Interviewer: The target is holo-[acyl-carrier-protein] synthase from Silvanigrellaceae: MAKKIRIGIDLVNIPRFEKSLTVGNFINKIFHSEEIAYCESKRKNGNASFAARFAAKEAFSKALGTGLYSQGVGPKDIWIINAVNGRPVLHLSDKMKEILKEQNIKDYDVSLSHHEDYAIANVVLYS

The starting nanobody is: QVQLQESGGGLVQPGGSLRLSCAASGFLSDDYNMSWVRQAPGEGREWVSYIMPVVDRTYYADSVKGRFTIARDNVKNTLYLLMDSLKSDDTAVYYCAREAPESTEVFVLEAIDVWGQGTQVTVSS

The two are predicted to dock like this:
Amino acid sequence: MAKKIRIGIDLVNIPRFEKSLTVGNFINKIFHSEEIAYCESKRKNGNASFAARFAAKEAFSKALGTGLYSQGVGPKDIWIINAVNGRPVLHLSDKMKEILKEQNIKDYDVSLSHHEDYAIANVVLYS
Amino acid sequence: QVQLQESGGGLVQPGGSLRLSCAASGFLSDDYNMSWVRQAPGEGREWVSYIMPVVDRTYYADSVKGRFTIARDNVKNTLYLLMDSLKSDDTAVYYCAREAPESTEVFVLEAIDVWGQGTQVTVSS
Repeated sequence: MAKKIRIGIDLVNIPRFEKSLTVGNFINKIFHSEEIAYCESKRKNGNASFAARFAAKEAFSKALGTGLYSQGVGPKDIWIINAVNGRPVLHLSDKMKEILKEQNIKDYDVSLSHHEDYAIANVVLYS
Repeated sequence: QVQLQESGGGLVQPGGSLRLSCAASGFLSDDYNMSWVRQAPGEGREWVSYIMPVVDRTYYADSVKGRFTIARDNVKNTLYLLMDSLKSDDTAVYYCAREAPESTEVFVLEAIDVWGQGTQVTVSS
């Protein structure tokens, strides 16, 4: 059985991204409330955690490739919550799940990392 | 007094190019999510392109992806839409738009609080 895999990756410069956190209600427009709670609870790496999650939303959009904004979904429809063991887990709104179903996508995963000035995320979609 | 003023529309042949401009006044465009929206004759408004503040991430409707480019000149406080490979179904009034700062929704027409007057683009042979 042949799998079809879509991959998206995004890289975020953390110092530049930090300027966006104070502009135009950016946090509340982009992040799910659970993401905000998590990132704000971090002592040293809160902004890096925001940046990695922003990168994840962008990577998801790139992997999906089509129709995202014309279908009325936005960044808050895709959010990342850490499991008890610390592993990032990708969550989707009902509307986003319907979009994936229409594109025959059956599973997905995410990986996050950050170091010094950069955060990176990789999203994989399986069909 | 917050204002958006579009210009640069006109008549162009299929395959042609056009650059739309949107001068912003009363606010700094790099403080807001900004959009181009179009309305073809007899149709509703259709979101075309979007640019985020500061990080300069850009987004496009599938119908224009690869052909249109949104850009922002922060010195001139002006938003641009560069349109290449124009098709007859690109014929529409094009609006520049600002997303409401208090909105918690993005990429939807309902989040827009400031509209320009629009500029007509006509693609015909």

Designer: All structures and outcomes here are computed predictions, with no experiment behind them.

Interviewer: Numbering each chain sequentially, what does the binder replacement V55->I do?

Designer: V55 sits in CDR2, against the target's helical residue F17. The replacement is predicted to be helpful, and this variant becomes the working design. Isoleucine keeps that contact, while binder M52 gains one with target F26. The extra methyl group probably fills this aromatic patch more snugly.

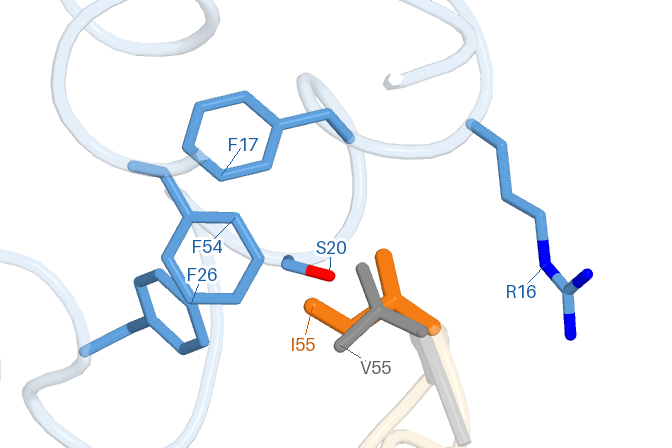
V55->I is shown with target R16, F17, S20, F26 and F54, the old side chain in gray, the new in orange and the target's residues in blue. Only one of the repeated predictions is pictured each time, with dashes for its possible hydrogen bonds; the text goes by what most predictions agree on, which may be fewer bonds.

Interviewer: What about D31->S/R57->E/Y59->K/V106->P?

Designer: In CDR2, R57 forms salt bridges with target D10 and E58, hydrogen-bonds to the L11 backbone and touches F54, while binder Y59 engages target E58 and Y69. D31 in CDR1 grazes target V23 and G24, and V106 in CDR3 rests on target K29 and P75.

The variant underperforms badly in silico. The binder shifts, and none of the new residues holds a lasting contact. Placing glutamate beside the target's acidic residues plausibly causes repulsion, though the replacements cannot be judged separately.

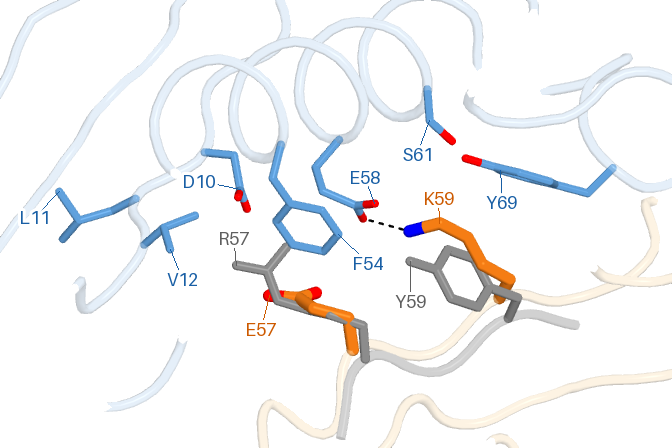
R57->E/Y59->K is shown with target D10, L11, F54, E58 and Y69.

Interviewer: How does D30->S/V54->A/I55->F/T104->D fare?

Designer: Binder V54 lies against target K19 and S20, its backbone bonded to R16. Binder I55 meets target F17, D30 brushes target V23, and the T104 backbone bonds to target K76. The predicted effect is strongly negative. No reliable binding arrangement emerges, so contacts cannot tell us which replacement is responsible.

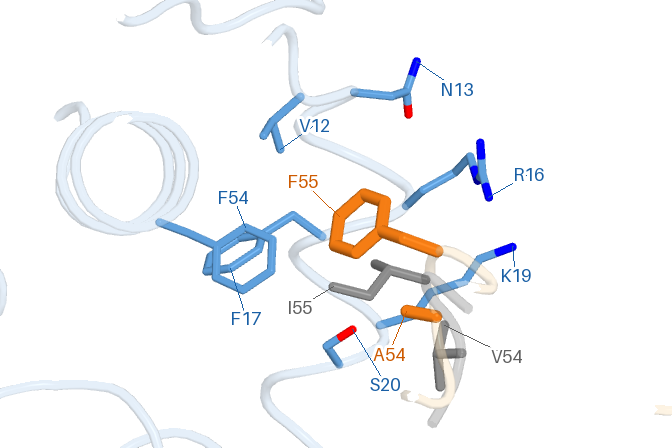
V54->A/I55->F appears with target R16, F17, K19, S20 and F54.

Interviewer: And N33->G/D56->G?

Designer: N33 in CDR1 only skims target K29, while D56 in CDR2 forms a salt bridge with target R16. This variant outperforms the working design in silico, and both replacements are carried forward.

Neither glycine has a persistent contact, and binder S103 loses its backbone bond to target K29. However, binder P101 gains a backbone hydrogen bond with target N25, and binder V54 and E99 settle against target V23 and K29, respectively. Glycine may let the loops adjust enough to outweigh the lost salt bridge.

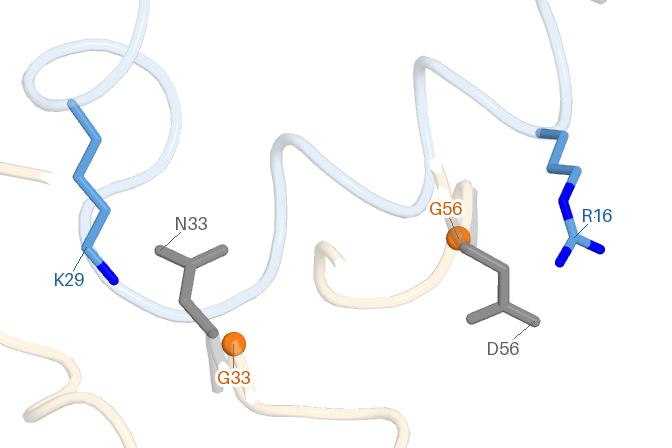
N33->G/D56->G is drawn with target R16 and K29.

Interviewer: What happens with V54->W/Y59->I/V106->D/F107->P?

Designer: Binder V54 contacts target R16, K19, S20 and V23, and Y59 contacts target E58 and Y69. In CDR3, V106 and F107 together cover target K29, Y69, G74 and P75. The combination is predicted to be very harmful. It yields no trustworthy placement on the target, so I can only suspect that reshaping both loops spoils their fit.

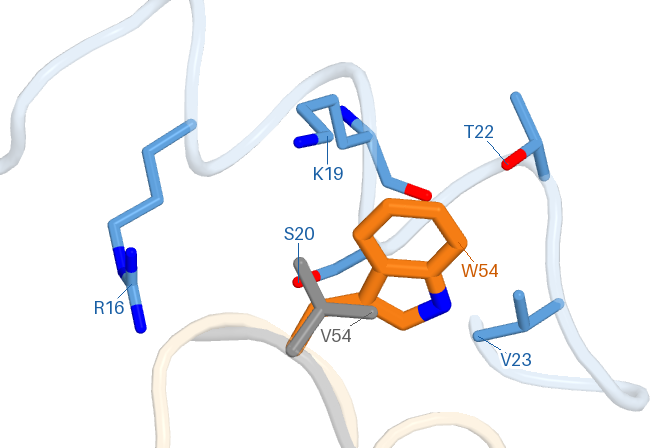
V54->W, with the variant laid onto the earlier design's pose, is shown with target R16, K19, S20, T22 and V23.

Interviewer: What comes of I55->V/E99->Q/A100->D/F107->G?

Designer: Binder I55 now touches target F17 and F54 and bonds through its backbone to S20. In CDR3, the E99 side chain and A100 backbone hold target K29, while F107 covers target Y69, G74 and P75. The predicted effect is negative, and large.

Q99 and G107 lose their grip, V55 exchanges target F17 for F26, and D100 keeps the backbone bond. Losing both a charge pair and an aromatic ring probably loosens CDR3, which also gives up its bond to target K76.

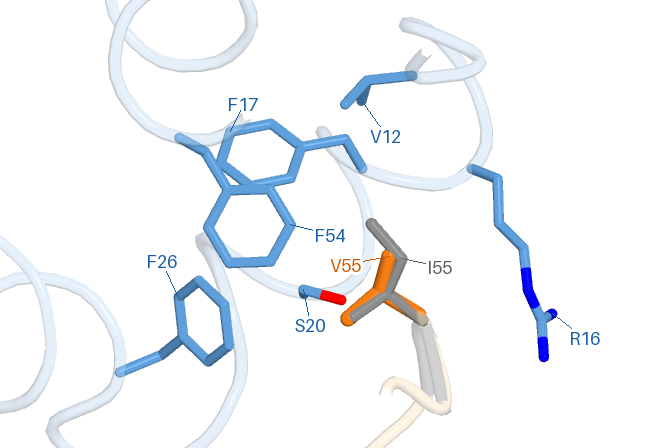
I55->V appears with target F17, S20, F26 and F54.

Interviewer: How about D31->L/Y59->H/E99->D/A100->D?

Designer: Binder D31 grazes target V23, Y59 bonds to target E58 and leans on Y69, and binder E99 and A100 engage target K29. The variant outperforms in silico and becomes the working design.

The new residues largely preserve those interactions. Elsewhere, binder I55 gains contact with target R16 and S20, R57 trades its salt bridge to target E58 for simple contact, and M52 leaves target I30. Shorter side chains at 59 and 99 may allow closer seating, but no single replacement can take the credit.

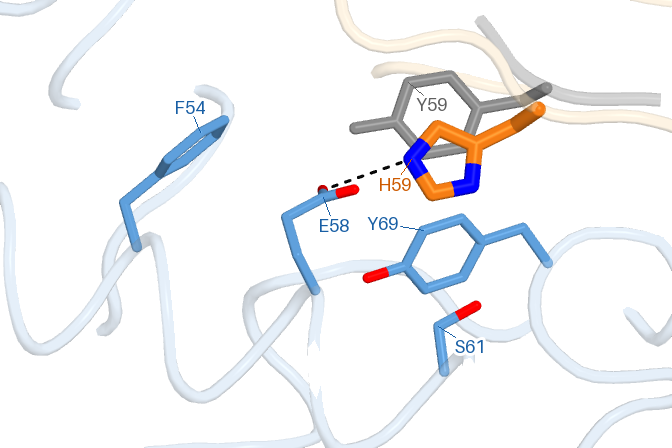
Y59->H is shown with target F54, E58, S61 and Y69.

Interviewer: What does V54->N/R57->F do?

Designer: Binder V54 sits along target R16, K19 and S20. Binder R57 pairs with target D10, bonds to the L11 backbone and lies against F54 and E58. This variant underperforms by a wide margin in silico.

F57 still touches target F54 and E58 but makes none of arginine's polar bonds. N54 loses target S20, as does the backbone of binder I55. Either a nonpolar ring beside acidic groups or a poorer fit along the helix could be the cause.

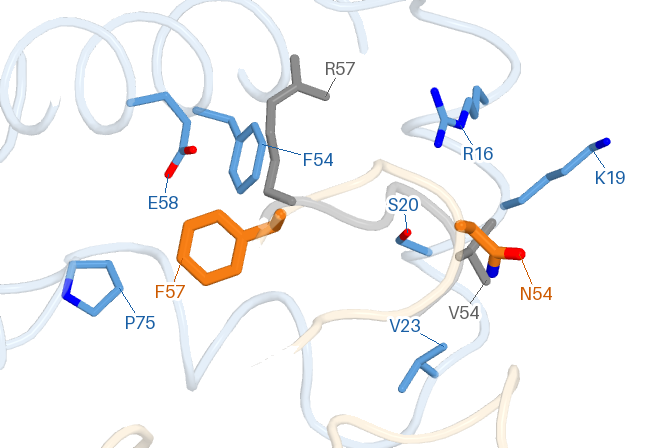
V54->N/R57->F is drawn with target R16, K19, S20, F54 and E58.

Interviewer: And R57->N alone?

Designer: That removes the same arginine, with its links to target D10 and L11. It is predicted to be harmless but brings no gain, so the working design keeps R57. Asparagine stays against target F54 and E58 and hydrogen-bonds to the latter. This suggests the salt bridge is dispensable when another hydrogen-bond donor serves the acidic patch.

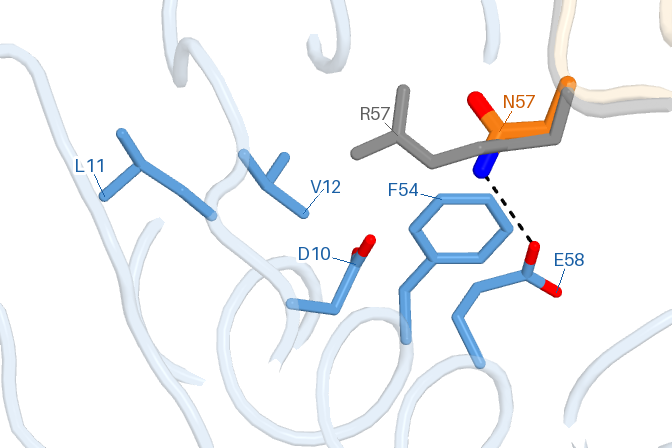
R57->N appears with target D10, L11, V12, F54 and E58.

Interviewer: What is the prediction for H59->R/D99->L/P101->K/F107->Y?

Designer: Binder H59 engages target E58 and Y69, D99 pairs with target K29, P101 bonds to the target N25 backbone, and F107 rests on target Y69 and P75. The predicted effect is strongly negative.

R59 gains a salt bridge to target E58, and K101 keeps the backbone bond. Yet L99 loses target K29, Y107 loses target P75, and binder T104 loses its bond to target K76. The CDR3 losses may outweigh the added charge pairing.

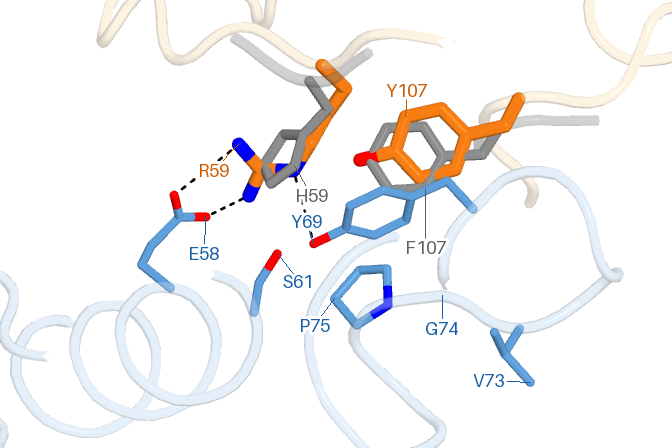
H59->R/F107->Y is shown with target E58, S61, Y69, G74 and P75.

Interviewer: How does E105->R turn out?

Designer: E105, in CDR3, hydrogen-bonds through its backbone to target K29. The predicted effect is neutral, and E105 stays. Arginine only brushes that lysine, so neither the bond nor the negative charge seems essential here.

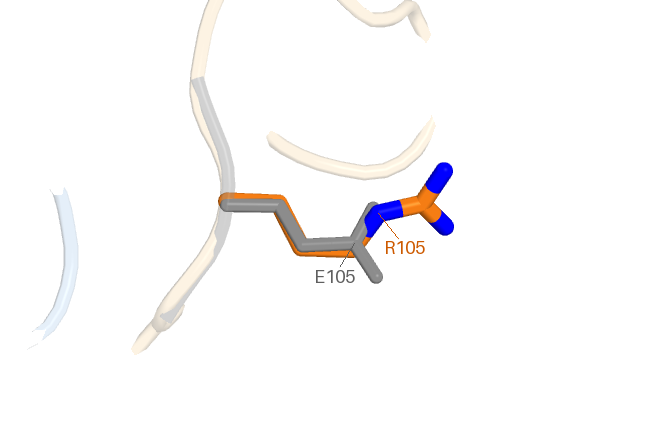
E105->R is shown with no target residue near enough to draw.

Interviewer: What about Y32->D/I55->V/D99->E/F107->G?

Designer: Y32 in CDR1 has no regular partner. Binder I55 nestles among target R16, F17, S20 and F54, D99 pairs with target K29, and F107 covers target Y69 and P75. The variant underperforms heavily in silico.

E99 preserves the salt bridge, and D32 remains unengaged. V55 retains only target F54 and the backbone bond to S20, while G107 hardly reaches target Y69. Lost hydrophobic contact in both loops is the likely cost.

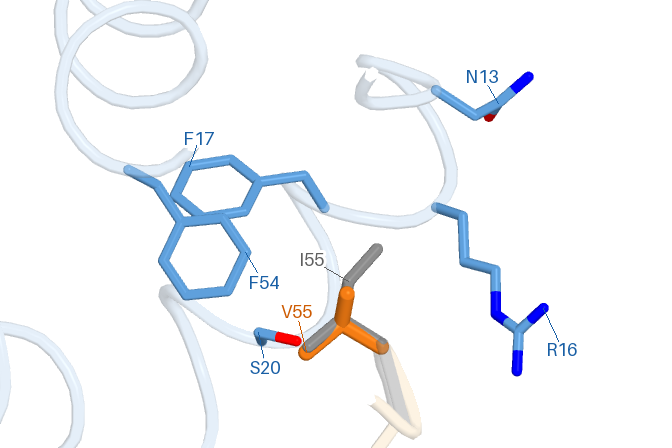
I55->V is drawn with target N13, R16, F17, S20 and F54.

Interviewer: And I55->V/H59->Y/D99->E/T104->D?

Designer: Binder I55 and D99 start with those same partners, H59 meets target E58 and Y69, and T104 touches target N28 and bonds to K76. The set is predicted to be harmful.

Y59 keeps its partners, and D104 exchanges target N28 for a hydrogen bond to N25. V55 again loses target R16 and F17, and E99 touches target K29 without a salt bridge. Those losses may explain the decline, perhaps softened by keeping binder F107.

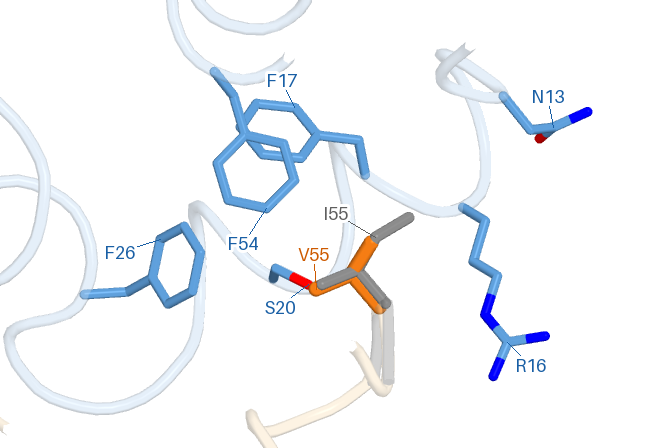
I55->V appears with target R16, F17, S20, F26 and F54.

Interviewer: What follows from L28->T/I55->F?

Designer: Binder L28, in CDR1, makes no sustained contact, whereas I55 occupies the patch around target F17 and F54. The pair underperforms the working design in silico. T28 remains unengaged, and F55 adds contact with target V12 and a backbone bond to R16, but binder V106 loses target K29. The larger ring may nudge the binder out of its preferred position.

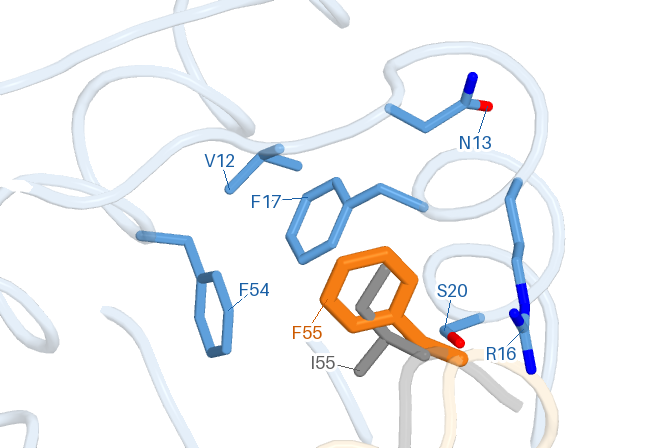
I55->F is shown with target V12, R16, F17, S20 and F54.

Interviewer: What does I55->F do by itself?

Designer: It replaces the same isoleucine among target R16, F17, S20 and F54, and is predicted to be very harmful. The ring again reaches target V12, but neighbouring binder V54 loses its bond to target R16 and its contact with S20. Phenylalanine seems too bulky for this loop to sit well. The contacts do not explain why the penalty is smaller alongside L28->T.

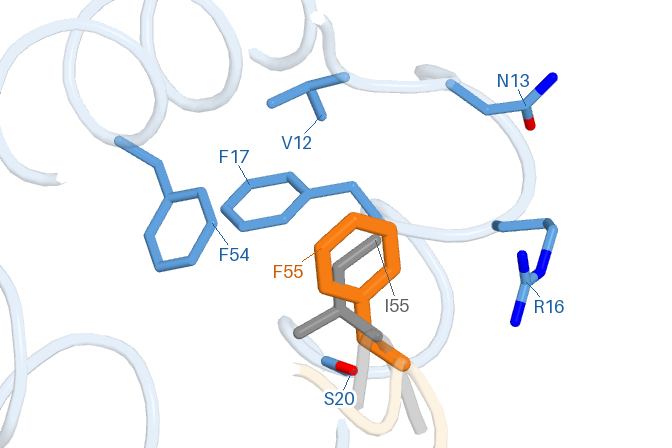
I55->F is drawn with target V12, N13, R16, F17, S20 and F54.

Interviewer: Which design comes out best overall?

Designer: The one carrying D31->L/N33->G/V55->I/D56->G/Y59->H/E99->D/A100->D, which far outperforms the start in silico and has a confidently predicted interface. Its sequence is: QVQLQESGGGLVQPGGSLRLSCAASGFLSDLYGMSWVRQAPGEGREWVSYIMPVIGRTHYADSVKGRFTIARDNVKNTLYLLMDSLKSDDTAVYYCARDDPESTEVFVLEAIDVWGQGTQVTVSS

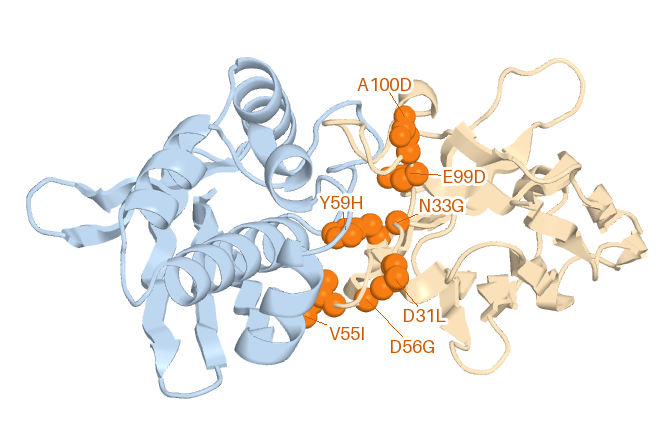
The whole final complex shows the target in pale blue, the binder in pale orange and the side chains that differ from the start as orange spheres.

Interviewer: What does this target want from a binder?

Designer: The predictions favor an interface carried by CDR2 and CDR3, with framework D62 and K65 contacting the target's G65 to G67 loop. The clearest preference is isoleucine at binder position 55, against target F17 and F54, where valine appears too small and phenylalanine too large. Binder V54 lines the adjoining helix. Facing the target's acidic D10 and E58, the favored side chains donate hydrogen bonds: arginine or asparagine at 57, and histidine or tyrosine at 59.

In CDR3, the predictions favor an acidic residue at 99 for target K29, and hydrophobic V106 and F107 over target P75 and Y69. Glycines at binder positions 33 and 56 help as a pair, and position 105 tolerates a charge reversal. They argue against glutamate or phenylalanine at 57, an uncharged residue at 99 and removing the ring at 107, although those warnings all rest on combined replacements.